# Side-chain replacements in a minibinder against an MpsC domain protein

The target is the Na+-translocating membrane potential-generating system MpsC domain-containing protein from the Terrabacteria group.

Target sequence: MGDSKRGRELQFANLVRSYRKNHIGKGPEKIKITFSGNWAIAHMSGNLSPVERFIASSEQGRMMIWQARTHMIKELYSQTRPKEMEELVGAKFVQLFTDINVEKDETVSVFVFDRPIDGSDTMHTI

Starting binder sequence: MTKEEIVQASKDFIDDNPGQPLQDLFDEFSFWHVFVKNSGQSSQDDVEVLQETAEYAGELLEEQAQ

The two are predicted to dock like this:
Amino acid sequence: MGDSKRGRELQFANLVRSYRKNHIGKGPEKIKITFSGNWAIAHMSGNLSPVERFIASSEQGRMMIWQARTHMIKELYSQTRPKEMEELVGAKFVQLFTDINVEKDETVSVFVFDRPIDGSDTMHTI
Amino acid sequence: MTKEEIVQASKDFIDDNPGQPLQDLFDEFSFWHVFVKNSGQSSQDDVEVLQETAEYAGELLEEQAQ
């Protein structure tokens, strides 16, 4: 795990923050990106606004937030491909898996790319 | 909770939240109303809760603008 992988993970995190801010209105307060094979795994917290946290105080409100934060986000990435992330990692975006624990305000997302992005395939020449 | 109880809790949230501008509250609840309504995936009661909450914020905003 070289510093260049960690550097790209940090840059990917900034791209995720920017994408969410531009398309959803708010980025996460905390985000950690880990590259593993074809996957960029994002662990995020502090995603919800004060209004959204209020809405999530009831079971029905949590369901509404859950639907928006899973369904809407997957559709968003399929309609607005994250070209800057593709350029950073040198691979084509395939799909997003995402879920949120609304009560804890924690999201896990997996960005799937069409080839390894963690450097694992560049060492095979030896 | 019933629809009426949720609406009242939402109004209480708006009334008790003096640090957040009324315009921002109106904008966020209006966004959620439209988003949930257009998604077609929520009950009519859920849509109406958000609509009534946004209308309340809008009424307060109009009272503030004198």

All structures and changes in binding described here are computed predictions, not measurements.

## Step 1: F13L

The F13L variant is predicted to bind less strongly than the starting design, which serves as the first template. In the binder's first helix, F13 rests against target V51 and F54. With leucine there, the binder cannot be placed reliably on the target. Leucine is still hydrophobic, so the loss probably reflects the missing breadth of the aromatic ring. F13 stays.

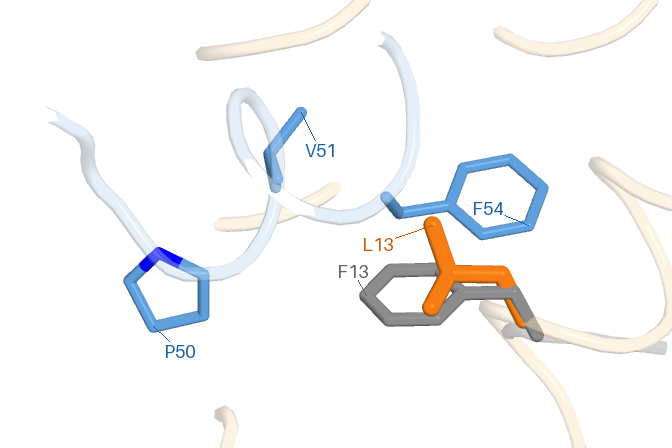
F13L laid onto the template's pose beside target P50, V51 and F54, with the old side chain gray, the new one orange and target residues blue. These views use one predicted model apiece and draw its polar contacts as dashes; the description keeps to bonds found in a majority of the models.

## Step 2: F13I, F29R and L50M

Together, F13I, F29R and L50M are a large loss for predicted binding, and none is kept. In the template, F13 meets target V51 and F54, F29 in the second helix meets target V51 and I55, and L50 in the third grazes target I55 and M64. The variant has no dependable bound arrangement. Putting charged arginine against a nonpolar surface is a plausible cause, though the three effects cannot be separated.

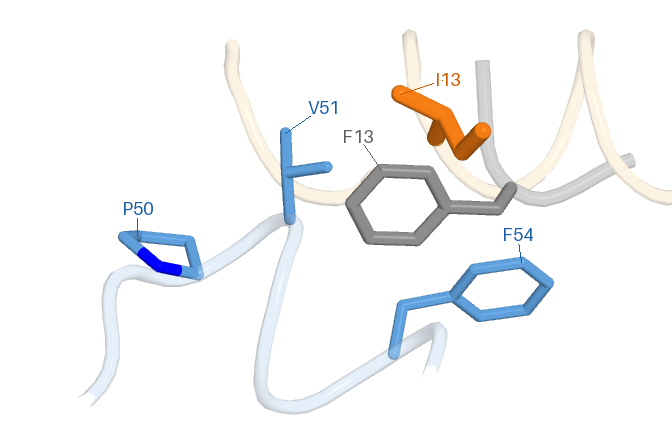
F13I laid onto the template's pose, with target P50, V51 and F54.

## Step 3: Q20L

The computed consequence of Q20L for complex formation is a large gain. Q20, in a binder loop, only brushes target P50 and V51, whereas leucine settles against P50. The nonpolar ring of proline likely suits a hydrocarbon partner better than a polar amide. This variant becomes the template.

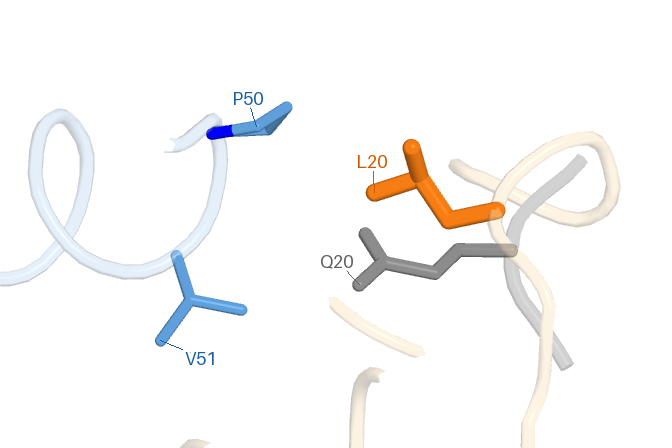
Q20L beside target P50 and V51.

## Step 4: E28H, F31L and V36E

The variant with E28H, F31L and V36E seems, as modelled, to bind far less strongly than the template. All three sit in the binder's second helix, where E28 hydrogen-bonds to target S49 and leans on target V51, F31 skims target M72, and V36 lies against target M64. No convincing complex emerges after the replacements. A disrupted hydrogen bond, a lost ring or a charge beside methionine could each contribute. The template is unchanged.

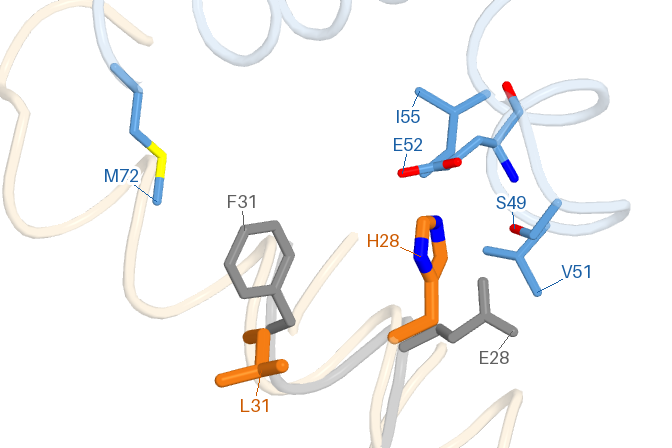
E28H and F31L superposed on the template's pose, with target S49, V51, E52, I55 and M72.

## Step 5: W32D

The W32D variant is expected to bind far less tightly than the template. From the second helix, W32 spans target E52, I55, M64, I65 and A68, while the aspartate variant has no reliable placement. Aspartate is probably too small and polar to cover this largely hydrophobic surface, and its charge may repel target E52. The replacement is dropped.

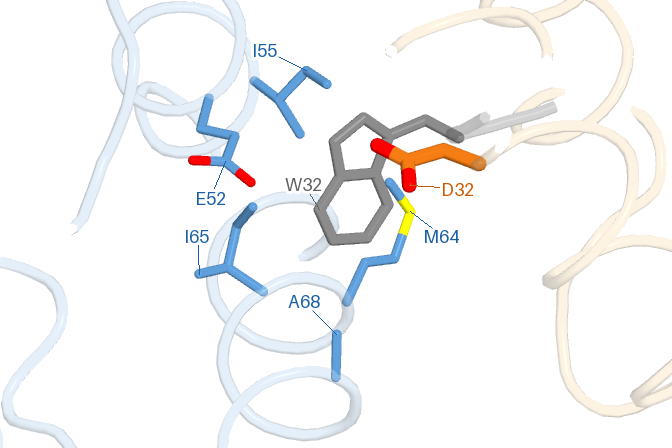
W32D laid onto the template's pose among target E52, I55, M64, I65 and A68.

## Step 6: W32Y

Against the target, the W32Y variant performs better in prediction than the template. Tyrosine gives up tryptophan's contact with target M64 but still lies against E52, I55, I65 and A68, and it adds a hydrogen bond to E52. An aromatic ring bearing a hydroxyl appears well matched to a nonpolar site that includes a carboxylate.

Elsewhere, binder F35 gains contact with target H71, and binder E28 comes close to the like charge of target E52, a possible cost. Y32 is carried forward alongside L20.

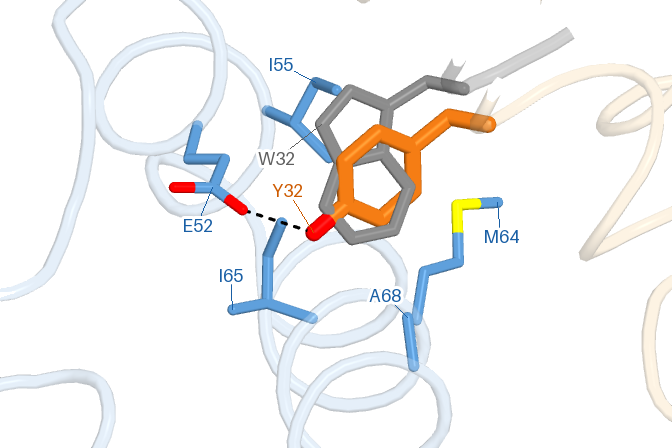
W32Y among target E52, I55, M64, I65 and A68.

## Step 7: F13V

The F13V variant is computed to bind less strongly than the template. Valine keeps the contact with target F54 but trades V51 for P50. The change also spreads: binder N17 reaches target P50 and binder L50 reaches target I55, while binder F29 loses target F54 and I55 and binder F35 loses target H71. The smaller side chain seems to reseat the binder at the expense of other aromatic contacts. F13 is retained.

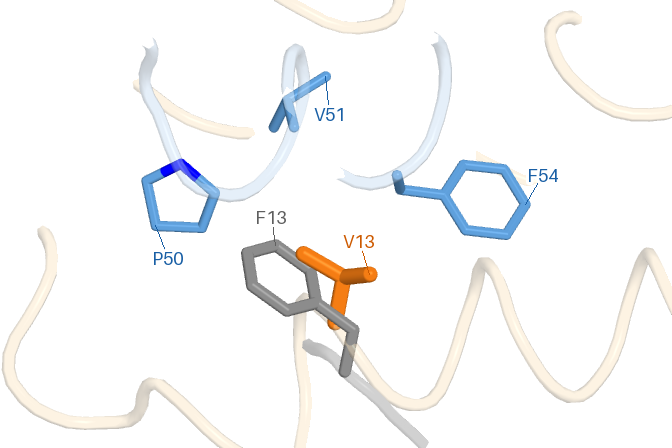
F13V with target P50, V51 and F54, the old binder laid onto the new pose.

## Step 8: F29G

F29G is a large loss for modelled binding. In the current template, the ring of F29 covers target V51, F54 and I55, and without it the binder's position is uncertain. Glycine offers no side chain for that patch, and its flexibility may also weaken the second helix. The template keeps F29.

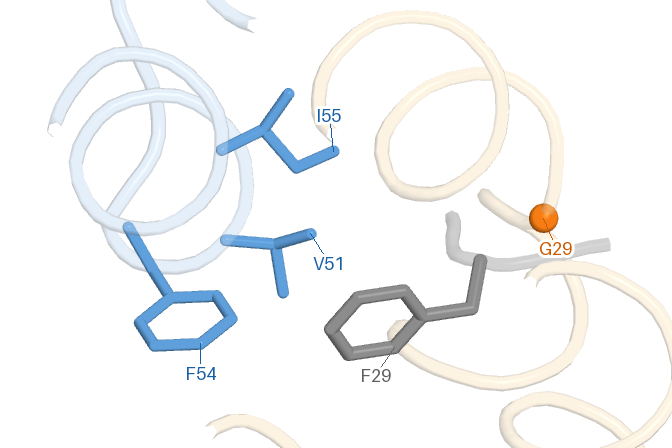
F29G superposed on the template's pose, with target V51, F54 and I55.

## Step 9: F13V, F31A and Y32F

Combining F13V, F31A and Y32F sharply reduces predicted complex formation. In the template, F13 touches target V51 and F54, F31 rests on target M72, and Y32 hydrogen-bonds to target E52. The variant gives no trustworthy structure for comparison. Phenylalanine cannot make that hydrogen bond and alanine has little reach, but F13V is already unfavorable alone, so the cost of the other two is unresolved. All three are set aside.

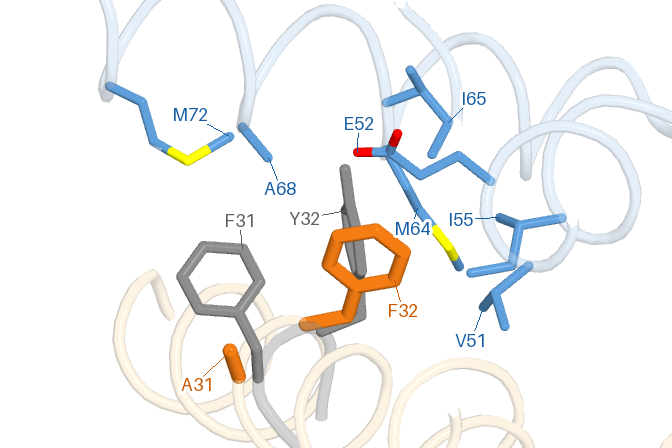
Y32F and F31A laid onto the template's pose, with target V51, E52, I55, M64, I65, A68 and M72.

## Step 10: Y32H

The prediction suggests that the Y32H variant binds far less strongly than the template. Histidine holds on to target I55 alone, losing the hydrogen bond to target E52 and the packing against E52, I65 and A68. Aromatic character by itself seems insufficient here, since this smaller, more polar ring covers much less of the site. Y32 remains.

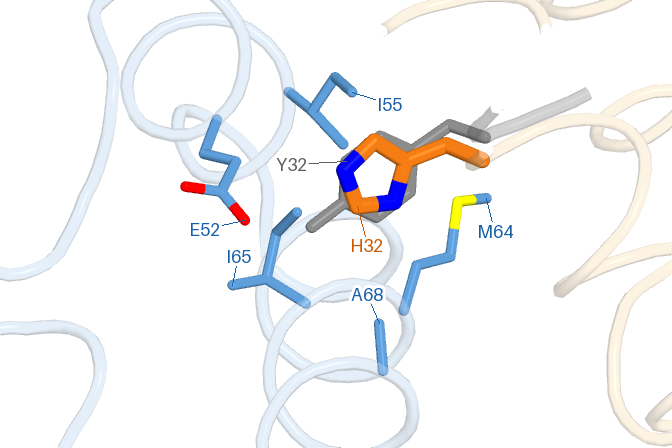
Y32H among target E52, I55, M64, I65 and A68.

## Step 11: F13W

The F13W variant is expected to bind about as well as the template. Tryptophan preserves the contacts with target V51 and F54 and extends to P50, with no evident benefit from the addition. Taken with the leucine and valine results, this suggests that binder position 13 needs a broad aromatic face and that phenylalanine supplies enough of one. The template keeps F13.

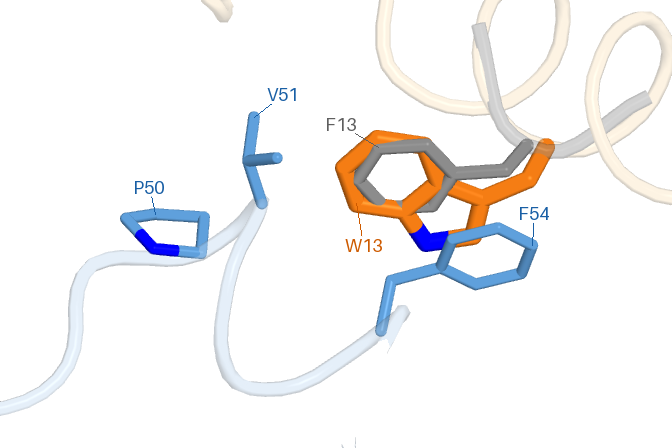
F13W beside target P50, V51 and F54.

## Step 12: F13N, L25V and E28F

The variant carrying F13N, L25V and E28F performs far worse in prediction than the template. Binder F13 and E28 both rest against target V51, which L25 in the second helix only grazes. The new side chains' contacts cannot be assigned with confidence. Asparagine removes the ring facing target F54, and phenylalanine cannot reproduce glutamate's hydrogen bond to target S49, so either may matter. None of the replacements is kept.

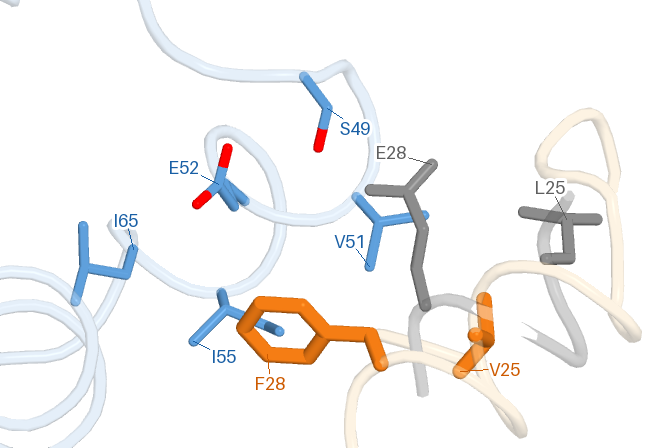
E28F and L25V with target S49, V51, E52, I55 and I65.

## Step 13: E28Y

The E28Y variant is predicted to bind far less strongly than the template. Removing binder E28 might relieve repulsion from target E52, but it also removes the side chain that hydrogen-bonds to target S49 and lies against V51. With tyrosine, no well-defined complex results. Glutamate's contacts apparently outweigh the nearby like charge, or the ring may simply be too bulky. E28 stays.

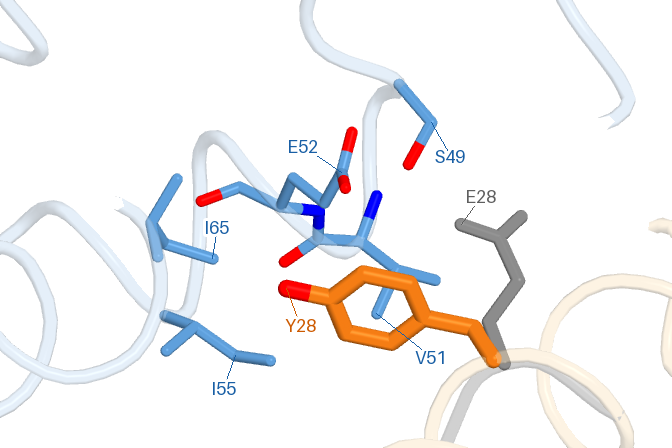
E28Y laid onto the template's pose, with target S49, V51, E52, I55 and I65.

## Step 14: L20V, L25K and S42F

Together, L20V, L25K and S42F are a gain for computed binding. Binder V20 rests on target P50 as leucine does, and K25 remains at the fringe of target V51. The main difference lies in a binder loop, where S42 hardly reaches target M64 but F42 lies against M63, M64 and Q67. Binder F31 also gains target A68, and binder D46 forms a hydrogen bond to target Q60.

Flexible methionine side chains fit well around aromatic rings, which makes F42 a plausible contributor, although this step does not isolate it. All three replacements enter the template.

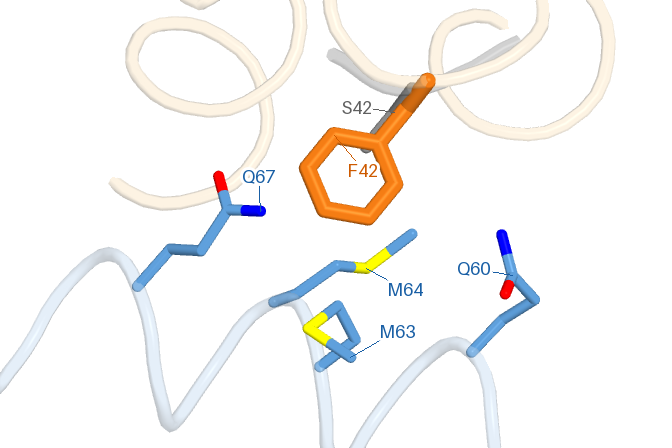
S42F beside target Q60, M63, M64 and Q67.

## Step 15: D24V, F31I and F42S

The modelled consequence of D24V, F31I and F42S is a large loss in complex formation. In the template, D24 of the second helix lightly touches target V51, F31 covers target A68 and M72, and F42 covers target M63, M64 and Q67. The variant's placement is unresolved. Removing both rings probably strips away useful packing, but the loss cannot be assigned to F42S alone. The template stands.

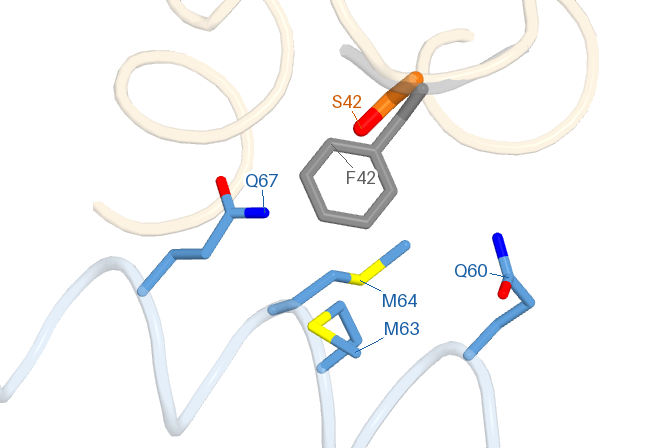
F42S superposed on the template's pose, with target Q60, M63, M64 and Q67.

## Step 16: F29S

The F29S variant appears in prediction to bind far less strongly than the template. Small, polar serine replaces the ring lying on target V51, F54 and I55, and the binder again lacks a reliable position. Because serine and glycine both fare badly, lost hydrophobic bulk is a likelier explanation than glycine's flexibility alone. F29 is retained.

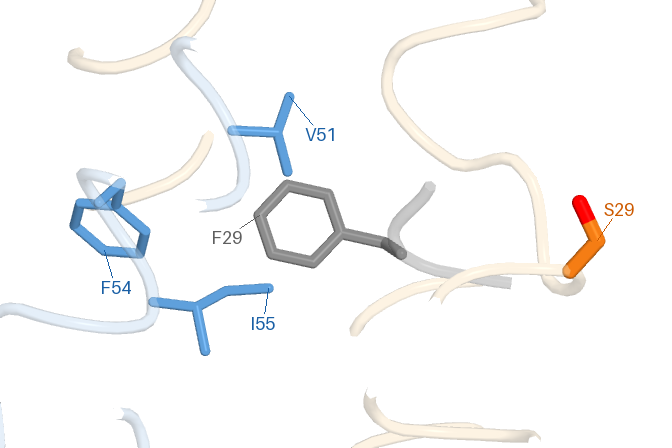
F29S laid onto the template's pose, with target V51, F54 and I55.

## Step 17: Q44N

The Q44N variant is expected to bind about as well as the template. At this position in the binder's third helix, neither amide makes a lasting contact with the target, which probably explains why shortening the side chain matters so little. Q44 stays.

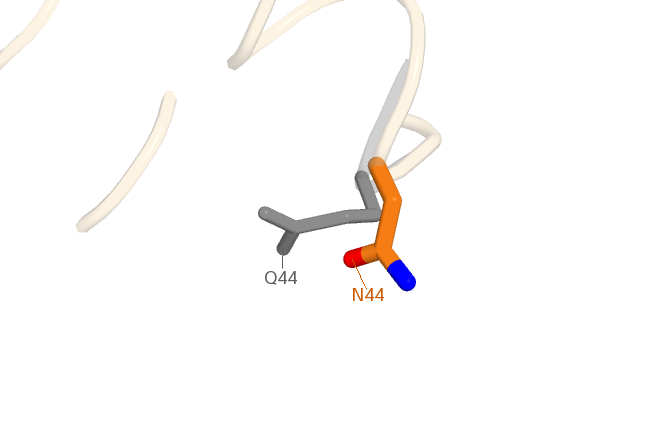
Q44N, with no target residue close enough to be drawn.

## The design with Q20V, L25K, W32Y and S42F

The best design overall is the template from step 14, which differs from the start by Q20V, L25K, W32Y and S42F. Its predicted binding is far better than that of the starting design, and its interface is modelled with confidence.

Final binder sequence: MTKEEIVQASKDFIDDNPGVPLQDKFDEFSFYHVFVKNSGQFSQDDVEVLQETAEYAGELLEEQAQ

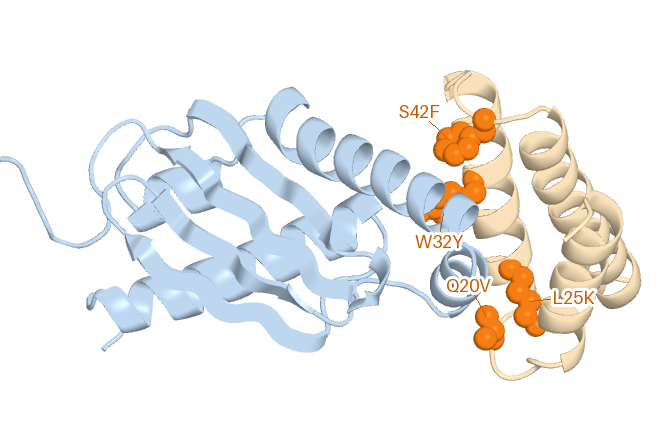
The whole final complex, with the target pale blue, the binder pale orange and the side chains that differ from the start as orange spheres.

## What the target wants from a binder

The predictions favor aromatic cover for the target's hydrophobic V51, F54 and I55. Binder position 13 does best with phenylalanine or tryptophan, and position 29 with phenylalanine. Nearby, target P50 suits a nonpolar residue at binder position 20: leucine helps by itself, and valine keeps the contact.

Polar groups are favored where they have a partner. Tyrosine is the best residue tried at binder position 32, covering target I55, I65 and A68 while hydrogen-bonding to E52. Glutamate at binder position 28 pairs with target S49 and is worth keeping despite the neighboring negative charge.

Along the target's helical stretch from M63 to M72, the favored design presents F31, F35 and F42, supported by binder V36 and L50 on target M64. Binder Q41 and D46 add hydrogen bonds to target Q67 and Q60, respectively. None of these positions is tested alone, so their individual value is less certain.

The predictions argue against smaller aliphatic residues at binder position 13, glycine or serine at 29, aspartate or histidine at 32, and tyrosine at 28.